Substitutions in a nanobody against RelE

The target is the addiction module toxin RelE.

Target sequence: MEINKTSKFTKSAKRLAKRYKKFTNDLITLNNELQNGVKTSIDLGDNFYKIRLKNSSNLSGKSGGFRVVYFLKTNENEIYLLDIYSKNDVSNISKDKLIQLAKASHLIQ

Starting nanobody sequence: EVQLVESGGGVVQPGRSLRLSCAASGFTIRGYFMHWVRQAPGKGLEWIGNIGLGGFTSYNPSLKSLVTISRDDSTNTLYLQMNSLRAEDTAIYYCARDSDDSDDTVFDYWGKGTLVTVSS

Modelled complex:
């Protein structure tokens, strides 16, 4: 499985790392899950997926963790990480936004 | 205080493999996106790839099949594995730290470079 990251994912990861002390550990966990095959992703339609990721900096369980949205390019076995956010900061991400991110990375028309 | 020191360069025959190292001090590489960049004689800088937060890598598409970037957080060292070396891979190879002060890619520290010469 080839894992690619977009510029938006990179910018969001940098912001979250400044805010959450243990964020790098959470990304290591994400990388391991993706390398071993994704088993817990939520299908959002049109090859968009979402993964829930624990926020080790906030283990209370009441505020939720991180969400990672990605696009699966099925003909190439390639994952494109589109964005990552904390449920504390973003309640949800719209389908229109997912389409915008994928178009910006030339993954769809 | 931030220092990046590349090593492992030298003269190597075409078709062989070589692993370069970048020893970092004054900061922890685990918290930064780290890049490899090269400059062939008389040419501009060419980006090779990076390894970022969580260990995710990205590569220059033209070099993707020939290189692998890794790091060892316990020794604070970045690596570049190069395979099937060609004469056109002759260059000075640099490691660079991507700034954590900008959302954009901005290299704030560079190493002195290590020369790789691919010659029969």
């Amino acid at each position: 499985m080839e894992i690619n990251k977009t510029s938006k994912f990179t910018k969001s990861a940098k912001r979250l790392a400044k805010r959450y002390k243990k964020f790098t550990n959470d990304l290591i966990t994400l990388n391991n899950e993706l390398q071993n095959g994704v088993k817990t992703s939520i299908d959002l339609g049109d090859n968009f997926y979402k993964i829930r990721l624990k926020n080790s900096s906030n283990l209370s369980g009441k505020s939720g963790g991180f969400r990672v949205v990605y696009f699966l390019k099925t003909n190439e076995n390639e994952i494109y990480l589109l964005d990552i956010y904390s449920k504390n900061d973003v309640s949800n991400i719209s389908k229109d936004k997912l389409i915008q991110l994928a178009k910006a990375s030339h993954l769809i028309q | 205080e931030v220092q990046l020191v590349e090593s492992g360069g030298g003269v190597v025959q075409p078709g062989r493999s070589l692993r370069l190292s970048c020893a970092a001090s004054g900061f922890t590489i685990r918290g930064y996106f780290m890049h490899w960049v090269r400059q062939a004689p008389g040419k501009g800088l060419e980006w090779i790839g990076n390894i970022g937060l969580g260990g995710f890598t990205s590569y220059n598409p033209s070099l993707k099949s020939l290189v692998t970037i890794s790091r060892d957080d316990s020794t604070n060292t970045l690596y570049l594995q190069m395979n099937s070396l060609r004469a056109e891979d002759t260059a000075i190879y640099y490691c660079a730290r991507d700034s954590d002060d900008s959302d954009d890619t901005v290299f704030d520290y560079w190493g002195k470079g290590t020369l790789v010469t691919v010659s029969s």

The structures and binding outcomes here are computational predictions and have not been measured experimentally.

The first mutant, p.Arg30Tyr with p.Thr57Asp, is expected to be a weaker binder than the starting nanobody, which remains the reference. Arg30 in CDR1 rests against RelE Thr24 and hydrogen-bonds to RelE Asn25, while Thr57 in CDR2 grazes RelE Ile3 and Lys5. The mutant cannot be placed reliably, so its new contacts are unknown.

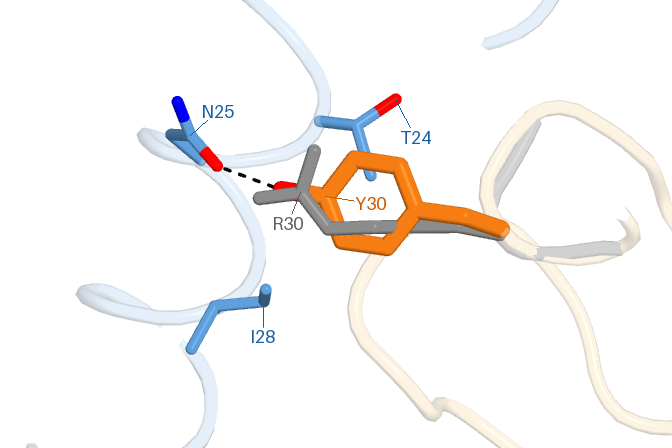
The p.Arg30Tyr site beside RelE Thr24, Asn25 and Ile28, with the old side chain gray, the new one orange and target residues blue. The close-ups each come from a single predicted structure, whose polar contacts are dashed; a bond that most other predictions lack is treated as absent in the text.

Combining p.Arg30Thr and p.Asp104Gln is predicted to be neutral, leaving the reference unchanged. Thr30 only brushes target Thr24. In CDR3, uncharged Gln104 keeps the backbone hydrogen bond to target Lys14 but loses the salt bridge to target Lys11. A new bridge from nanobody Asp101 to target Lys18 may compensate.

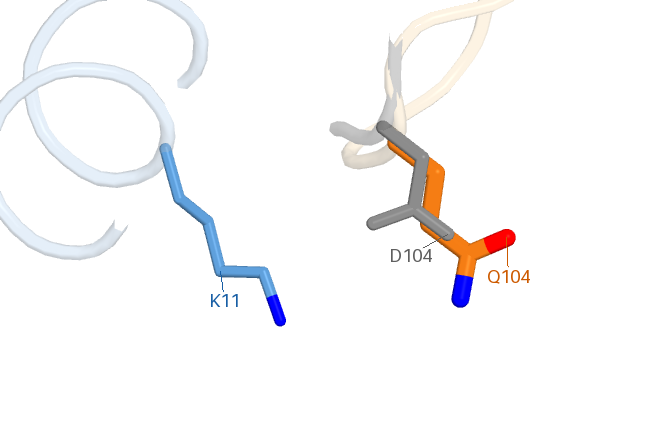
The p.Asp104Gln site with RelE Lys11.

With p.Thr57Leu and p.Asp103Glu, the nanobody is expected to be a much stronger binder and becomes the reference. Leu57 adds light contact with RelE Asn4. Glu103 in CDR3, like the aspartate, lies against RelE Lys11 and pairs with RelE Arg15, while nanobody Asp101 gains a salt bridge to RelE Lys18. The longer acid may reach this basic helix more comfortably, but such modest changes do not fully explain the gain.

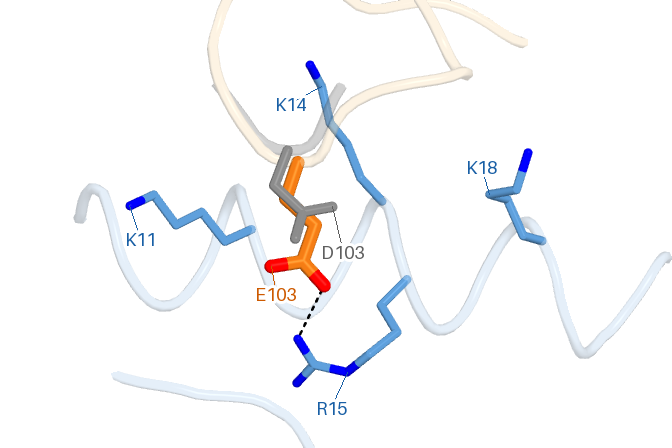
The p.Asp103Glu site with RelE Lys11, Lys14, Arg15 and Lys18.

The pair p.Phe33Met and p.Phe56Val is predicted to be strongly deleterious. In the reference, Phe33 of CDR1 covers target Lys5, Thr10 and Lys14, and Phe56 of CDR2 fits a largely hydrophobic patch of target Ile3, Leu27, Leu30, Asn31, Leu34 and Leu81. No dependable complex emerges for the mutant, plausibly because both broad rings are gone.

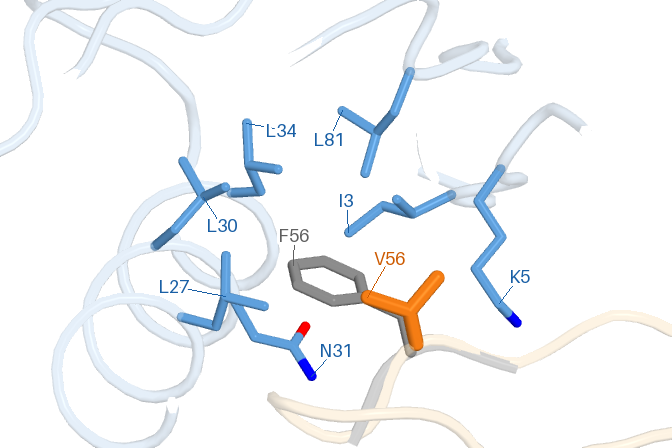
The p.Phe56Val site, overlaid on the reference pose, with RelE Ile3, Leu27, Leu30 and Leu81.

A mutant carrying p.Phe56Val and p.Asp100Asn is also expected to be a much weaker binder. Its placement is uncertain. Asp100 in CDR3 bonds to RelE Lys18 through the backbone, as asparagine could too. Suspicion therefore falls on the recurring valine, probably too small for the hydrophobic patch, although it is never tested alone.

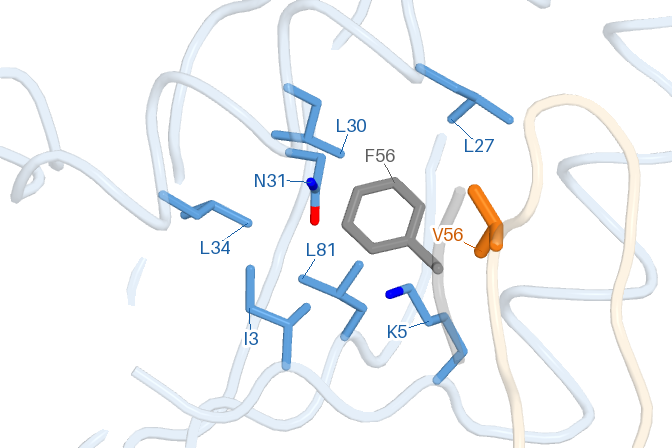
The p.Phe56Val site among RelE Ile3, Leu27, Leu30, Leu34 and Leu81.

For p.Arg30Asn with p.Ser58Arg, the predicted effect is strongly deleterious. Arg30 normally meets target Thr24 and Asn25, and Ser58 in CDR2 hydrogen-bonds to target Lys5. The mutant has no trustworthy bound model, but an arginine beside that lysine could bring both crowding and charge repulsion.

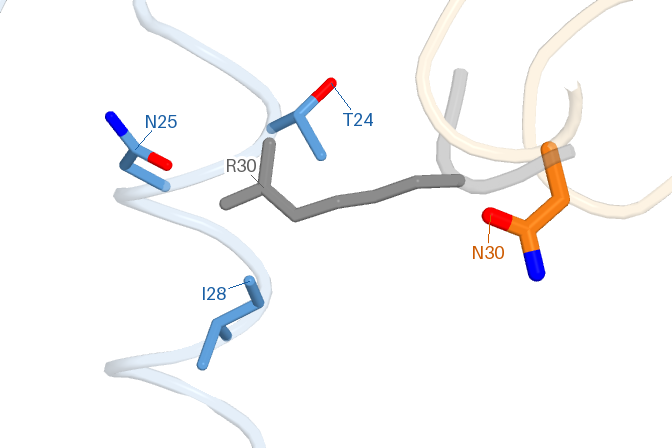
The p.Arg30Asn site with RelE Thr24, Asn25 and Ile28.

Introducing p.Leu53Val and p.Gly55Ile into CDR2 is expected to give a much weaker binder. Leu53 skims RelE Ala13, Ala17, Thr24 and Leu27, and the Gly55 backbone bonds to RelE Asn31. The new contacts are unresolved. Glycine allows turns that branched isoleucine resists, so the loop may lose its shape.

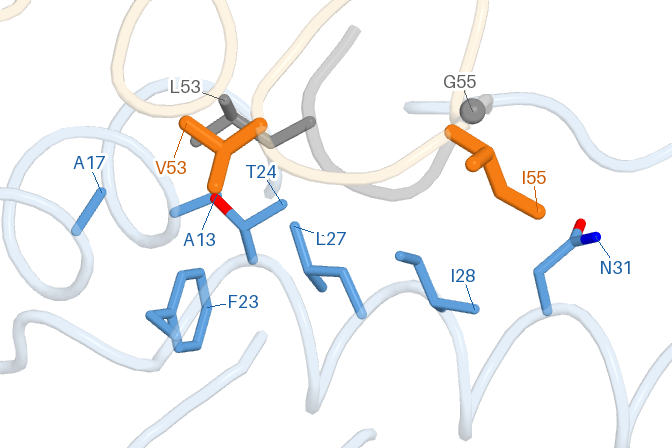
The p.Leu53Val and p.Gly55Ile sites with RelE Ala13, Ala17, Thr24, Leu27 and Asn31.

Together, p.Arg30Phe and p.Ser58Glu are predicted to be beneficial, and both enter the reference. Phe30 gives up the hydrogen bond to target Asn25 but lies across target Thr24 and Ile28. Glu58 replaces serine's hydrogen bond to target Lys5 with a salt bridge, rests on target Thr6 and Ser7, and bonds to the latter's backbone. Nanobody Leu57 gains a backbone bond with target Ile3, Phe56 exchanges target Leu34 for Phe9, and Asp101 loses its salt bridge. Better charge matching and nonpolar packing may both contribute.

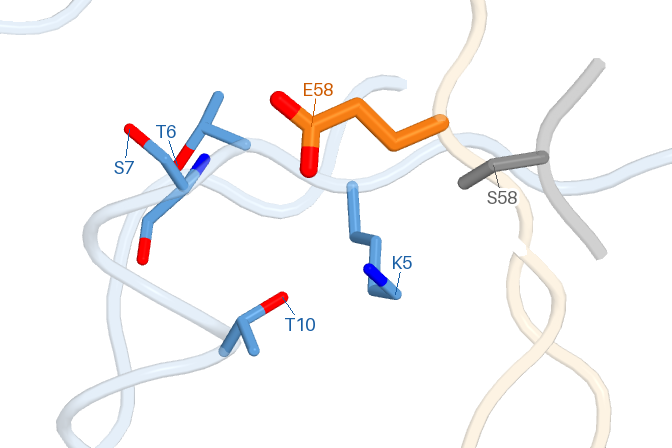
The p.Ser58Glu site with RelE Lys5, Thr6, Ser7 and Thr10.

The next mutant, p.Glu58Asn with p.Asp100Tyr, is expected to be a much weaker binder. Shorter, neutral Asn58 keeps only faint contact with RelE Lys5, and the backbone bond from Leu57 to RelE Ile3 disappears. Tyr100 leans on RelE Lys18, which the aspartate only grazes in this reference, but that apparently cannot offset the losses.

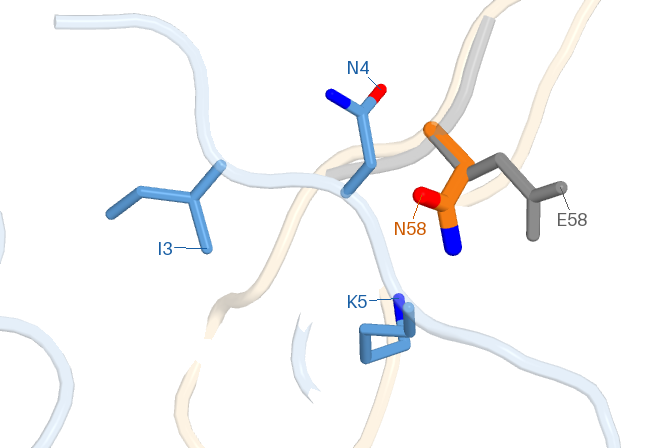
The p.Glu58Asn site with RelE Ile3, Asn4 and Lys5, the reference overlaid on the mutant pose.

In CDR3, p.Asp98Leu plus p.Asp101Thr is predicted to be strongly deleterious. Leu98 still touches target Lys14 but cannot reproduce aspartate's salt bridge, while position 101 stays at the fringe of target Lys18. Nanobody Asp104 also loses its bridge to target Lys11. Removing two acids probably leaves the loop poorly matched to this positive helix.

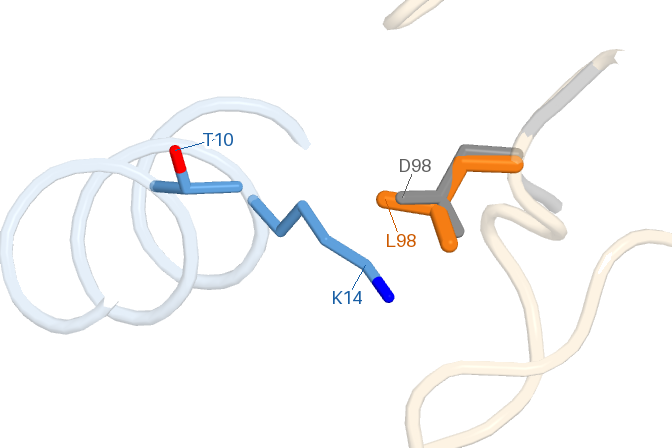
The p.Asp98Leu site with RelE Thr10 and Lys14.

Pairing p.Ile29Leu with p.Glu58Ser is expected to yield a weaker binder. Ser58 reverts to a simple hydrogen bond with RelE Lys5, and Leu57 loses its backbone bonds to RelE Ile3 and Lys5. Position 29 in CDR1 has no lasting target contact in either form, so the result suggests that Glu58 matters, though an effect within the nanobody remains possible.

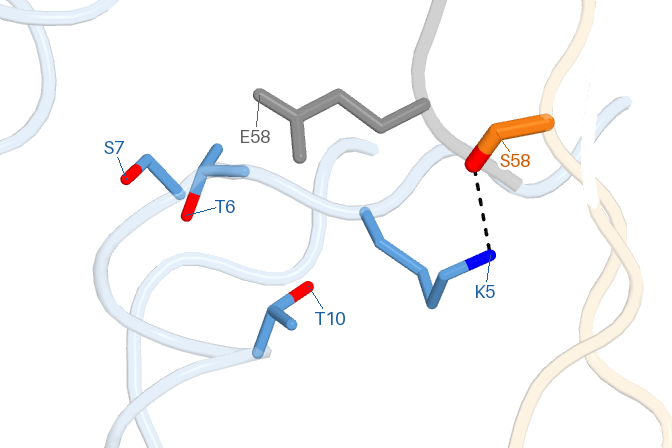
The p.Glu58Ser site with RelE Lys5, Thr6, Ser7 and Thr10.

The substitutions p.Gly54Tyr and p.Leu57Ser are predicted to be strongly deleterious. In the reference CDR2, the Gly54 backbone bonds to target Asn31, and Leu57 rests on target Glu2 alongside its backbone pairing. The mutant's binding mode is unclear. Tyrosine may crowd the target helix, and serine offers less packing surface than leucine.

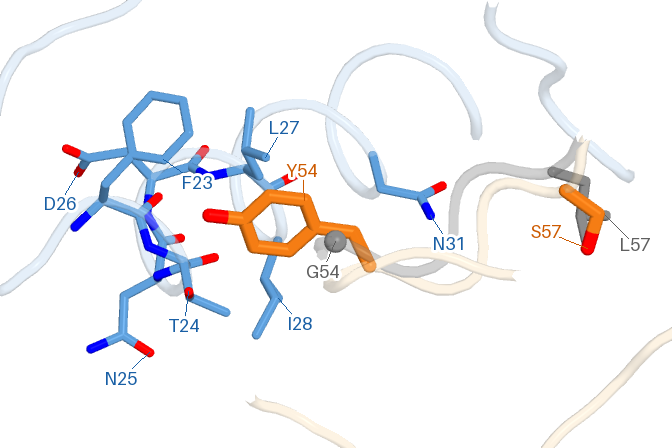
The p.Gly54Tyr and p.Leu57Ser mutant overlaid on the reference pose, with RelE Thr24, Leu27, Ile28 and Asn31.

With p.Ser102Glu and p.Glu103Tyr, a weaker binder is expected. Glu102 trades serine's backbone bond to RelE Lys14 for contact with RelE Arg15 and a salt bridge to RelE Lys18. Tyr103, however, loses the bridge to RelE Arg15 and hardly reaches RelE Lys11, which also loses its pairing with nanobody Asp104. Where the loop carries its charge seems to matter, since its net charge is unchanged.

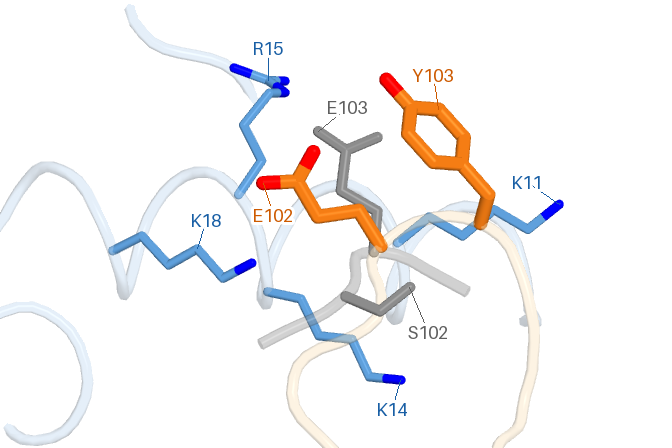
The p.Ser102Glu and p.Glu103Tyr sites with RelE Lys11, Lys14, Arg15 and Lys18.

In CDR2, p.Gly52Ser with p.Tyr59Trp is predicted to be strongly deleterious. Ser52 makes fuller contact with target Lys5 than glycine does, and the hydrogen bond from position 59 moves from target Glu2 to Asn4. Nanobody Phe30 loses its packing against target Thr24. These changes do not clearly account for so large a drop.

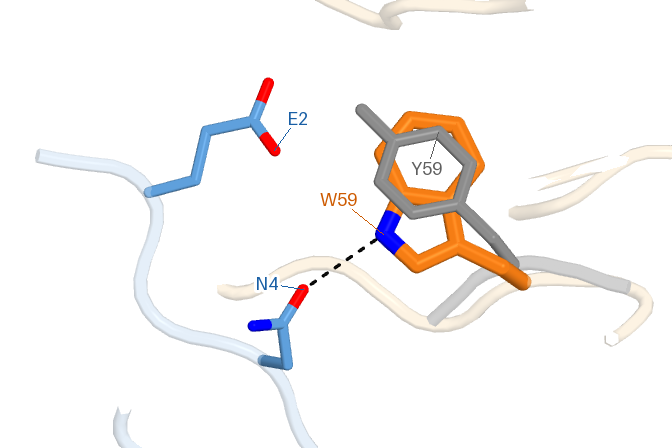
The p.Tyr59Trp site with RelE Glu2 and Asn4.

The mutant bearing p.Glu58Phe and p.Ser99Asp is expected to be a much weaker binder. No convincing complex is obtained. Phenylalanine cannot supply glutamate's polar bonds to RelE Lys5 and Ser7, and aspartate might disturb the CDR3 backbone where Ser99 bonds to RelE Lys14.

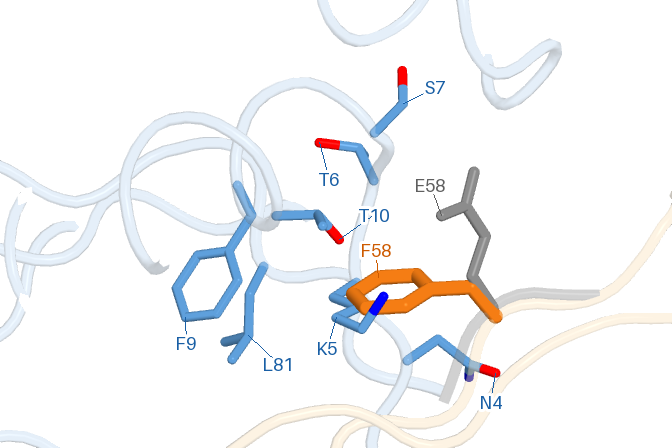
The p.Glu58Phe site, overlaid on the reference pose, with RelE Lys5, Thr6, Ser7 and Thr10.

Combining p.Asp98Glu and p.Asp101Tyr is predicted to be strongly deleterious. Glu98 preserves the salt bridge to target Lys14, and Tyr101, like the aspartate, scarcely meets target Lys18. Yet nanobody Phe33 loses its packing and Asn50 its hydrogen bond at target Lys5. The longer acid may shift its neighbors, or the lost charge at 101 may matter.

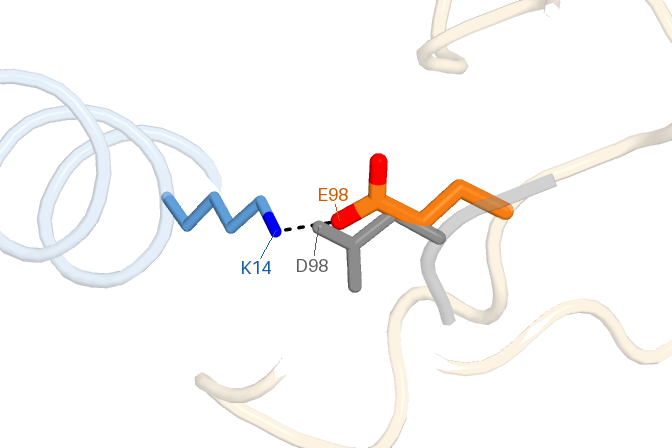
The p.Asp98Glu site with RelE Lys14.

The best design in the series carries p.Arg30Phe, p.Thr57Leu, p.Ser58Glu and p.Asp103Glu, and is expected to be a much stronger binder than the starting nanobody.

Final sequence: EVQLVESGGGVVQPGRSLRLSCAASGFTIFGYFMHWVRQAPGKGLEWIGNIGLGGFLEYNPSLKSLVTISRDDSTNTLYLQMNSLRAEDTAIYYCARDSDDSEDTVFDYWGKGTLVTVSS

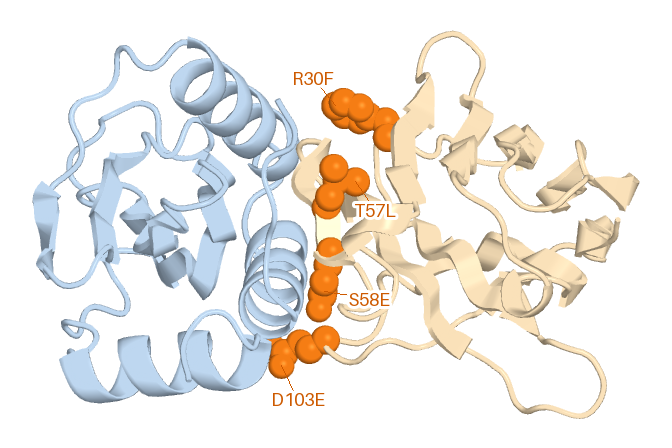
The final complex, with RelE pale blue, the nanobody pale orange and side chains that differ from the start as orange spheres.

Against RelE, the predictions favor hydrophobic packing flanked by well-placed acids. On the nanobody, that means a large aromatic Phe56 for the patch around target Leu27, Phe33 across target Lys5, Thr10 and Lys14, and Glu58 beside target Lys5, with Leu57 pairing along the target backbone and Tyr59 bonding to target Glu2. Phe30 suits target Thr24 and Ile28, though its own contribution is not isolated. In CDR3, the models favor Asp98 facing target Lys14 and Glu103 facing target Arg15, while the charge of Asp104 appears more dispensable. Although paired substitutions leave individual effects uncertain, the predictions argue against shrinking Phe56, enlarging the CDR2 glycines, placing a neutral or positive residue at 58, or removing the acids at 98, 101 and 103.